# Substitutions in a minibinder against a bacterial aspartate/glutamate/uridylate kinase domain-containing protein

Target sequence: MADMDAVIKIGGSIINNGRELLPLCRILTSLKNKYRFTVIAGGGVLADAIRNLQKKHGFSNTAAHFMALKAMNINSCIIKDLCPGMRLVDTAQKAQKIAAKKQIPILLAAKLIEKEKSLPKSWDLTSDSIALYAAEKLKATRTILVKNINGICVSPGGRAVKKITALKLGKLKNNTCTDKYLPKLIQKNGIPVWVVSVKYPGRIKKAFDGVSGAGTLITKE

Starting binder sequence: MRTAEQRDEAYRKKEAALDEYVELEDQLDGDEPEKLARMEQLADIIYEQHLLQRAIERELEEAAGGQ

Predicted complex (target, then binder):
């Protein structure tokens, strides 16, 4: 069996929305015998609250970044409580061990990010890039970002594209779909990233298989 | 006050809806509108029954002294 097929991020907006979270978790649980994967939680409304507190108190971007890592940990606890068969882990080694037992690790990524000095400690690096960095450390074949959008749109009002290079993504004026650091990290590690809509649950399995029709594929080249 | 039987019924309805949801997801060969529409209905049922189950659990815990 492969070490890790994917890192999958449950977007914070999905965690905010009760109607979408439980069905998504059940889909992921149904896939644990076919794929080895690690779950990362987004920051959601908790990260938004930190942004608002930053406006009020003026604390540094570095402090906000570390608070946002804790917000992801809190959301990971929500997922763990609601989704039997998922276990919280705080290292890549523990995630590999749990996945080998056909359980689903939820990675608390704070330690992993804190150890990496080359990563920006700011709002430029949020859960999308954290999931991709985790995929690098887990030697995962791909990263899957589950969001409430259909994919990446290159023009206003246009349809989501099926594929885009990291270079093109980094040059989009209006990209609000991923964090700012993601294109640079894809260029560095070459791990493909899928953006998959939670509204089309059949696309999640396609993204695990790395096949067309899963949403937007973001590649180094 | 609601009963343990009512909590268990909400749990069973939630689990049945989750099972049907995953079964439909496994059958998807694209984004078939009829299957997706049923899956949206199931998501609403799952959410409603989940919240009902948890509300009843909280009532039962509070009646028993909360620990």
């Amino acid at each position: 069996m492969a070490d890790m097929d994917a890192v999958i991020k449950i977007g914070g907006s999905i965690i905010n929305n009760g109607r979408e979270l439980l069905p998504l978790c059940r889909i992921l649980t149904s896939l644990k015998n076919k794929y080895r994967f690690t779950v990362i939680a987004g920051g959601g409304v908790l990260a938004d609250a930190i942004r608002n507190l930053q406006k009020k108190h003026g604390f540094s971007n570095t402090a906000a970044h570390f608070m946002a890592l804790k917000a992801m940990n809190i959301n990971s606890c929500i997922i763990k409580d609601l989704c039997p068969g998922m276990r919280l882990v705080d290292t890549a080694q523990k995630a590999q061990k749990i996945a080998a037992k056909k359980q689903i690790p939820i990675l608390l990524a704070a330690k992993l990010i804190e150890k990496e000095k080359s990563l920006p400690k700011s709002w430029d690096l949020t859960s999308d890039s954290i999931a991709l960095y985790a995929a690098e450390k887990l030697k995962a074949t791909r990263t899957i970002l589950v969001k409430n959008i259909n994919g990446i749109c290159v023009s206003p009002g246009g349809r989501a594209v099926k594929k885009i290079t990291a270079l093109k993504l980094g040059k989009l004026k209006n990209n609000t779909c991923t964090d700012k650091y993601l294109p640079k990290l894809i260029q560095k590690n070459g791990i493909p990233v899928w953006v998959v809509s939670v509204k089309y649950p059949g696309r999640i399995k396609k993204a695990f298989d790395g096949v067309s029709g899963a949403g937007t594929l973001i590649t180094k080249e | 006050m609601r009963t343990a039987e009512q909590r268990d019924e909400a749990y069973r309805k939630k689990e049945a809806a989750l099972d049907e949801y995953v079964e439909l997801e496994d059958q998807l060969d694209g984004d078939e509108p009829e299957k997706l529409a049923r899956m949206e209905q199931l998501a609403d049922i799952i959410y409603e029954q989940h919240l009902l189950q948890r509300a009843i659990e909280r009532e039962l815990e509070e009646a028993a002294g909360g620990q």

All structures and effects were computed rather than measured, with each outcome drawn from a comparison of predicted interfaces.

## Round 1: E25R

E25R, in the binder's first helix, scored below the starting sequence and was dropped. Like glutamate, arginine lay against target Ile27 and Pro201, and it also reached Gly202. Elsewhere, binder Asp31 lost its contact with target Tyr200 and its salt bridge to Arg203, and binder Leu36 left Pro201. A positive charge may have been poorly suited to this largely nonpolar patch.

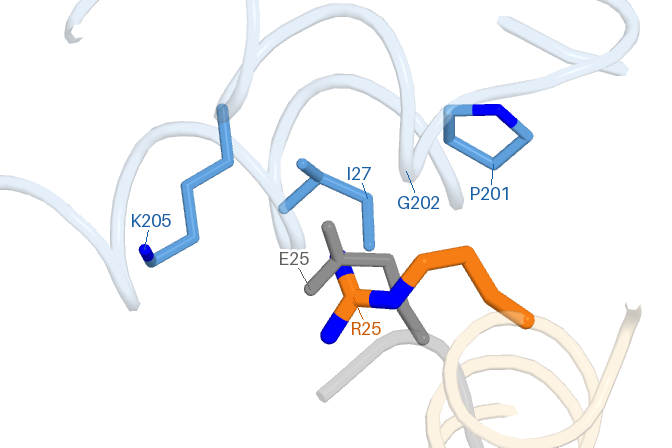
E25R near target Ile27, Pro201, Gly202 and Lys205, with the old side chain in gray, the new one in orange and target residues in blue. Only one of the repeated predictions is pictured each time, with dashes for its possible hydrogen bonds; the text follows the consensus of the predictions, so the two can differ.

## Round 2: I46D

Computed binding went down with I46D, in the second helix, and the parent sequence was retained. Isoleucine had rested on target Leu22, whereas aspartate formed a salt bridge with target Arg26. The binder moved on the surface: its Asp19 lost a salt bridge to that arginine, its Lys14 came near the same positive charge, and its Leu18 replaced Tyr21 against target Pro23 and Ile27. The new ion pair apparently did not repay the lost hydrophobic contact and the rearrangement.

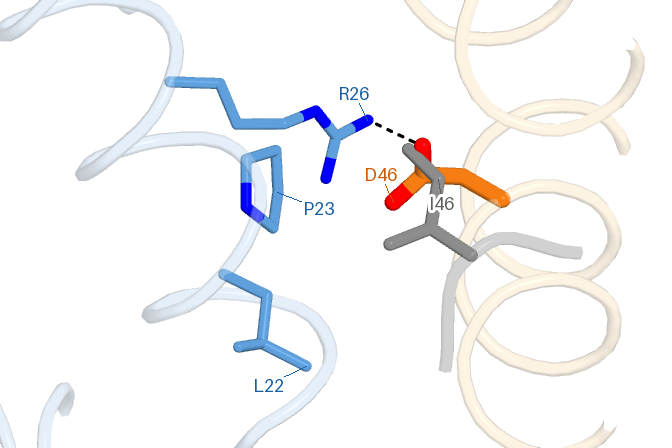
I46D with target Leu22, Pro23 and Arg26.

## Round 3: D44Y

D44Y, also in the second helix, scored level with the parent sequence and was not adopted. Aspartate had made a salt bridge with target Arg19, and tyrosine lay against that residue instead. Arginine can pair with either a carboxylate or an aromatic ring, which may explain the even exchange.

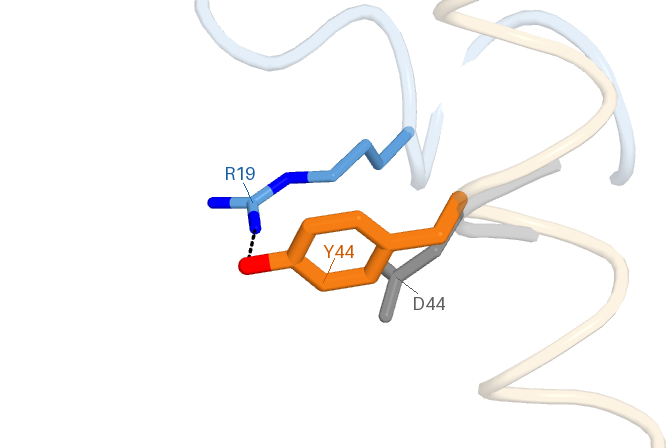
D44Y beside target Arg19.

## Round 4: A43K

A43K came out ahead in the prediction and became the parent sequence. Alanine, in the second helix, had only grazed target Arg19 and Pro23. Lysine reached far enough to lie against Arg19 and Glu20, forming a salt bridge with the latter, a plausible source of the gain.

Binder Glu40 also acquired a salt bridge and a backbone hydrogen bond to target Arg19, and binder Glu25 bonded to the backbone of target Gly202. The Asp31 and Leu36 contacts lost in round 1 disappeared here too, so their loss alone was unlikely to explain that earlier result.

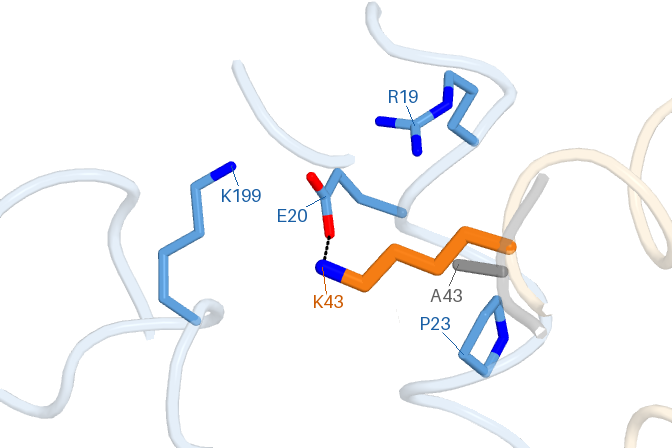
A43K among target Arg19, Glu20, Pro23 and Lys199.

## Round 5: K43R

K43R was inferior by the score, so lysine stayed. Arginine kept the charge but gave up the contacts with target Arg19 and Glu20, salt bridge included, and hydrogen-bonded to the backbone of target Lys199. Binder Glu40 lost its backbone bond to Arg19 as well. The benefit at position 43 thus seemed to depend on where the charge was placed.

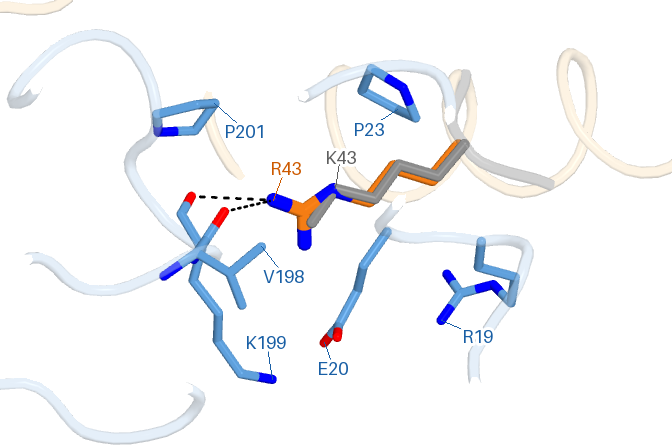
K43R with target Arg19, Glu20, Pro23 and Lys199.

## Round 6: L18M

L18M, in the first helix, left computed binding essentially unchanged and was set aside. Leucine had touched target Arg26, and the more flexible methionine extended to Leu22 and Pro23 too. However, binder Tyr21 lost contact with target Ile27, and binder Val22 with Arg26, so the gains and losses may have cancelled.

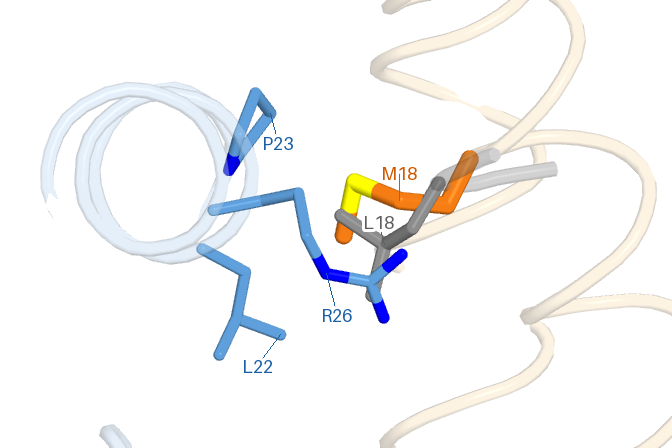
L18M near target Leu22, Pro23 and Arg26.

## Round 7: I46L

The conservative substitution I46L came out behind in the prediction and was discarded. Leucine preserved the contact with target Leu22 and added one with Pro23, so the contacts did not explain the decline. Since aspartate had also scored lower here, the site may have favored isoleucine's branched shape in particular.

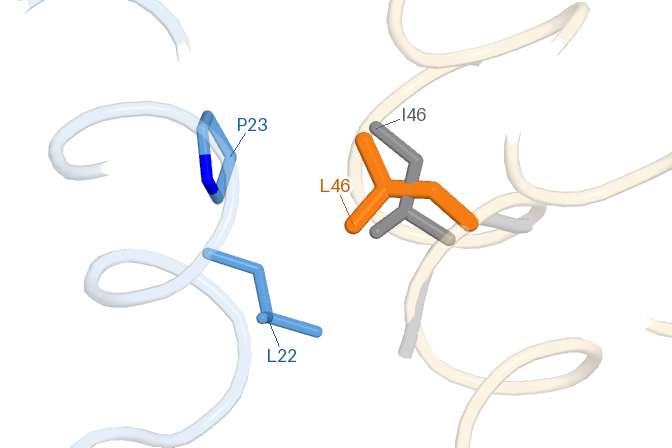
I46L beside target Leu22 and Pro23.

## Round 8: E25F

E25F was predicted to stabilize the complex, and it joined A43K in the parent sequence. Glutamate had touched target Ile27 and Pro201 and hydrogen-bonded to the backbone of Gly202. Phenylalanine gave up that bond but spread across Ile27, Leu31, Pro201 and Lys205. The binder backbone at residues 25, 26 and 28 now hydrogen-bonded to target Lys205, and binder Leu28 settled against Pro201.

The ring probably filled this hydrophobic patch better than glutamate or arginine, while helping to position the end of the first helix near the target lysine.

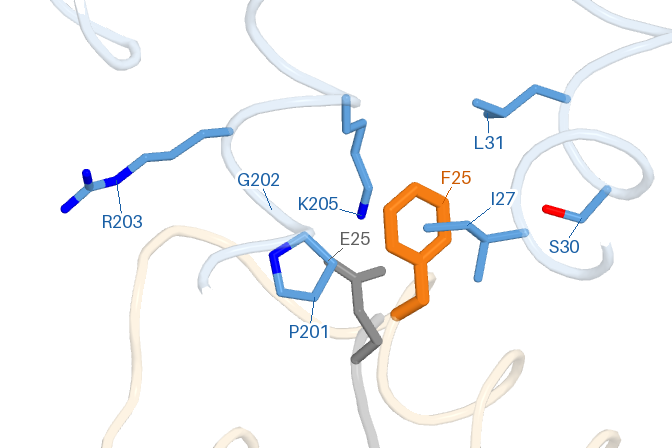
E25F among target Ile27, Leu31, Pro201, Gly202 and Lys205.

## Round 9: F25D

F25D scored below the parent sequence, and phenylalanine was kept. Aspartate behaved much like the original glutamate, touching target Ile27 and Pro201 and bonding to the Gly202 backbone without reaching Leu31. All the backbone bonds to target Lys205 were lost. Binder Tyr21 gained a contact with Pro201 as Leu28 lost one. This reversal supported the inference that the site favored a large nonpolar side chain.

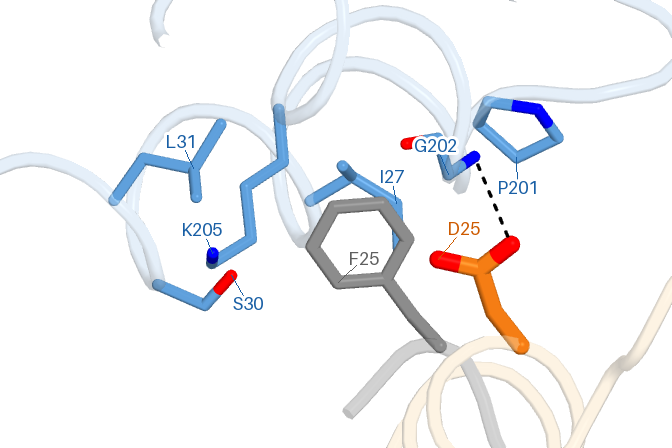
F25D with target Ile27, Leu31, Pro201, Gly202 and Lys205.

## Round 10: L28H

L28H, in the loop between the binder's helices, was predicted to destabilize the complex and was not kept. Leucine had covered target Pro201 and Gly202 while its backbone bonded to Lys205. The more polar histidine made no lasting contact. Although binder Phe25 now touched Gly202, it and Asp26 lost their backbone bonds to Lys205, and binder Leu36 left Pro201. Leu28 therefore appeared to anchor the surrounding segment.

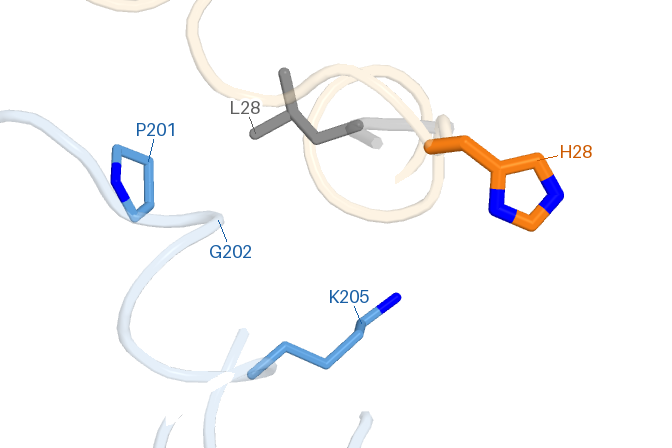
L28H near target Pro201, Gly202 and Lys205.

## Round 11: M39Y

With M39Y, in the second helix, computed binding went down, leaving the parent sequence in place. Methionine had rested against target Pro201, but tyrosine found no consistent partner. The backbone of binder residues 25 to 29 exchanged its hydrogen bonds to target Lys205 for others to Gly202 and Arg203. The rigid ring may not have fitted the space that a flexible methionine could occupy.

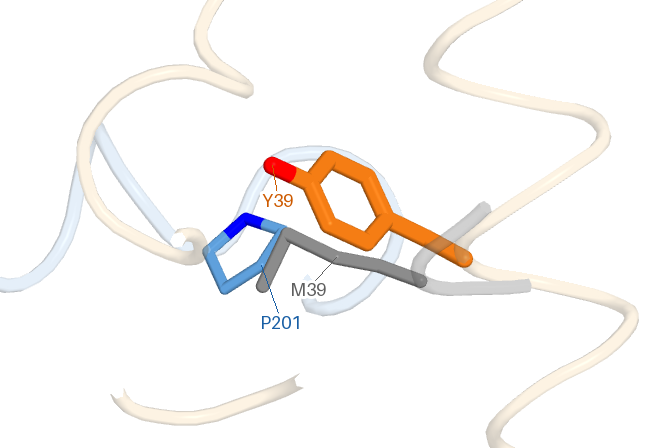
M39Y beside target Pro201.

## Round 12: E40L

E40L, in the same helix, came out about even in the prediction and was not carried forward. Glutamate had supplied a salt bridge and a backbone hydrogen bond to target Arg19, but had also sat near the negative charge of target Glu20. Leucine did not engage the target, and binder Lys43 no longer lay against the similarly charged Arg19. Relief of these repulsions may have offset the lost bonds.

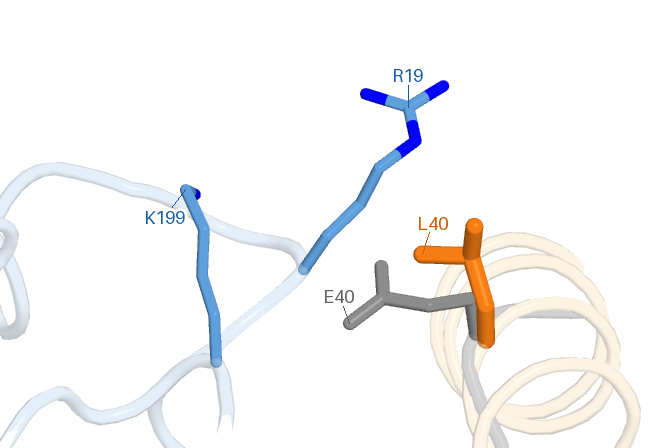
E40L with target Arg19 and Lys199.

## Round 13: Y47F

Y47F was neither superior nor inferior by the score, and tyrosine remained in the second helix. Both rings lay against target Gly18 and Arg19, suggesting that the hydroxyl group contributed little.

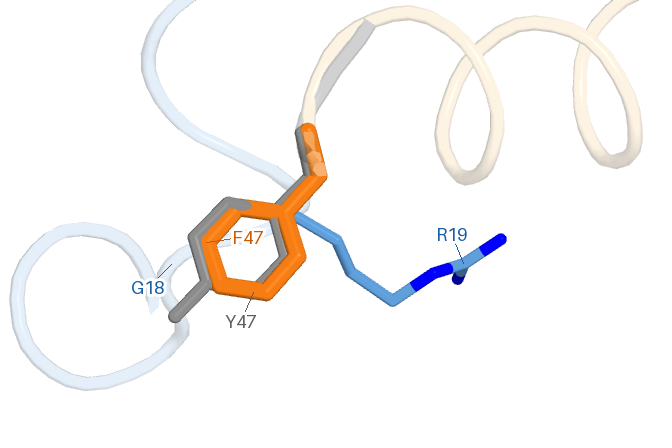
Y47F beside target Gly18 and Arg19.

## Round 14: E15L

Computed binding held steady with E15L, in the first helix, and the substitution was left out. Glutamate's salt bridge to target Arg26 gave way to a glancing contact from leucine. That bridge seemed dispensable, perhaps because binder Asp19 also paired with Arg26.

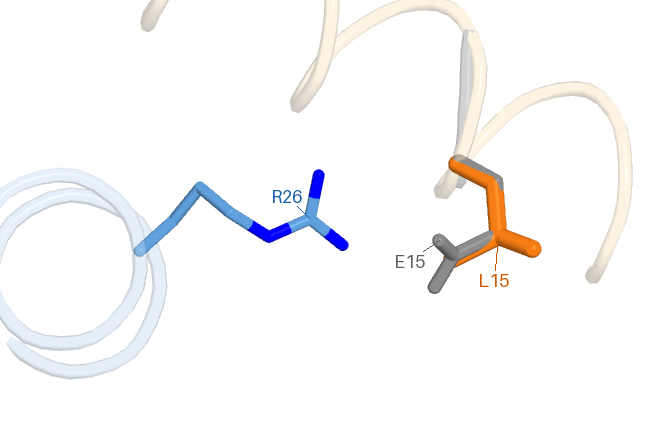
E15L near target Arg26.

## Round 15: V22I

V22I, also in the first helix, scored about the same as the parent sequence and was not retained. Valine had touched target Arg26, and the slightly larger isoleucine reached Ile27 too, with no evident benefit.

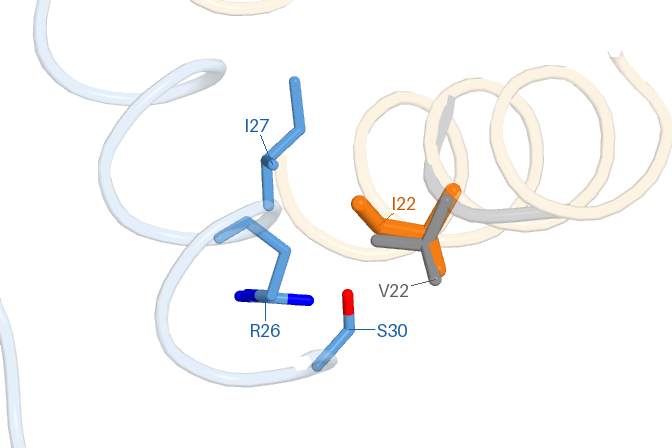
V22I with target Arg26, Ile27 and Ser30.

## Final design: E25F/A43K

The best design carried E25F/A43K. It scored far above the starting sequence, and its interface was predicted with confidence.

Final binder sequence: MRTAEQRDEAYRKKEAALDEYVELFDQLDGDEPEKLARMEQLKDIIYEQHLLQRAIERELEEAAGGQ

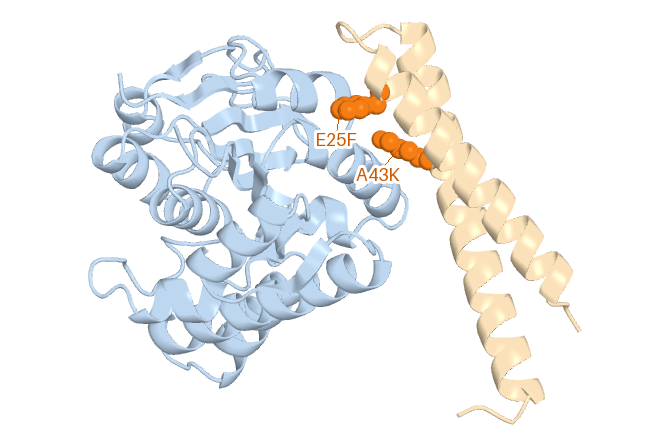
The final complex, with the target in pale blue, the binder in pale orange and the E25F/A43K side chains as orange spheres.

## What the predictions favored against this target

The predictions favored nonpolar coverage of the target patch formed by Ile27, Leu31 and Pro201. The binder provided it with an aromatic ring at position 25, leucine at 28 and methionine at 39, while nearby backbone groups hydrogen-bonded to target Lys205. Charged residues at 25, histidine at 28 and tyrosine at 39 were best avoided.

Along the second helix, lysine at 43 was preferred for pairing with target Glu20, and isoleucine at 46 for covering target Leu22. Even their close relatives, arginine and leucine respectively, lowered predicted binding, as did aspartate at 46.

Binder positions facing target Arg19 (40, 44 and 47) and Arg26 (15, 18 and 22) tolerated the single substitutions tried, including those that removed a salt bridge. Additional contacts there brought no predicted gain.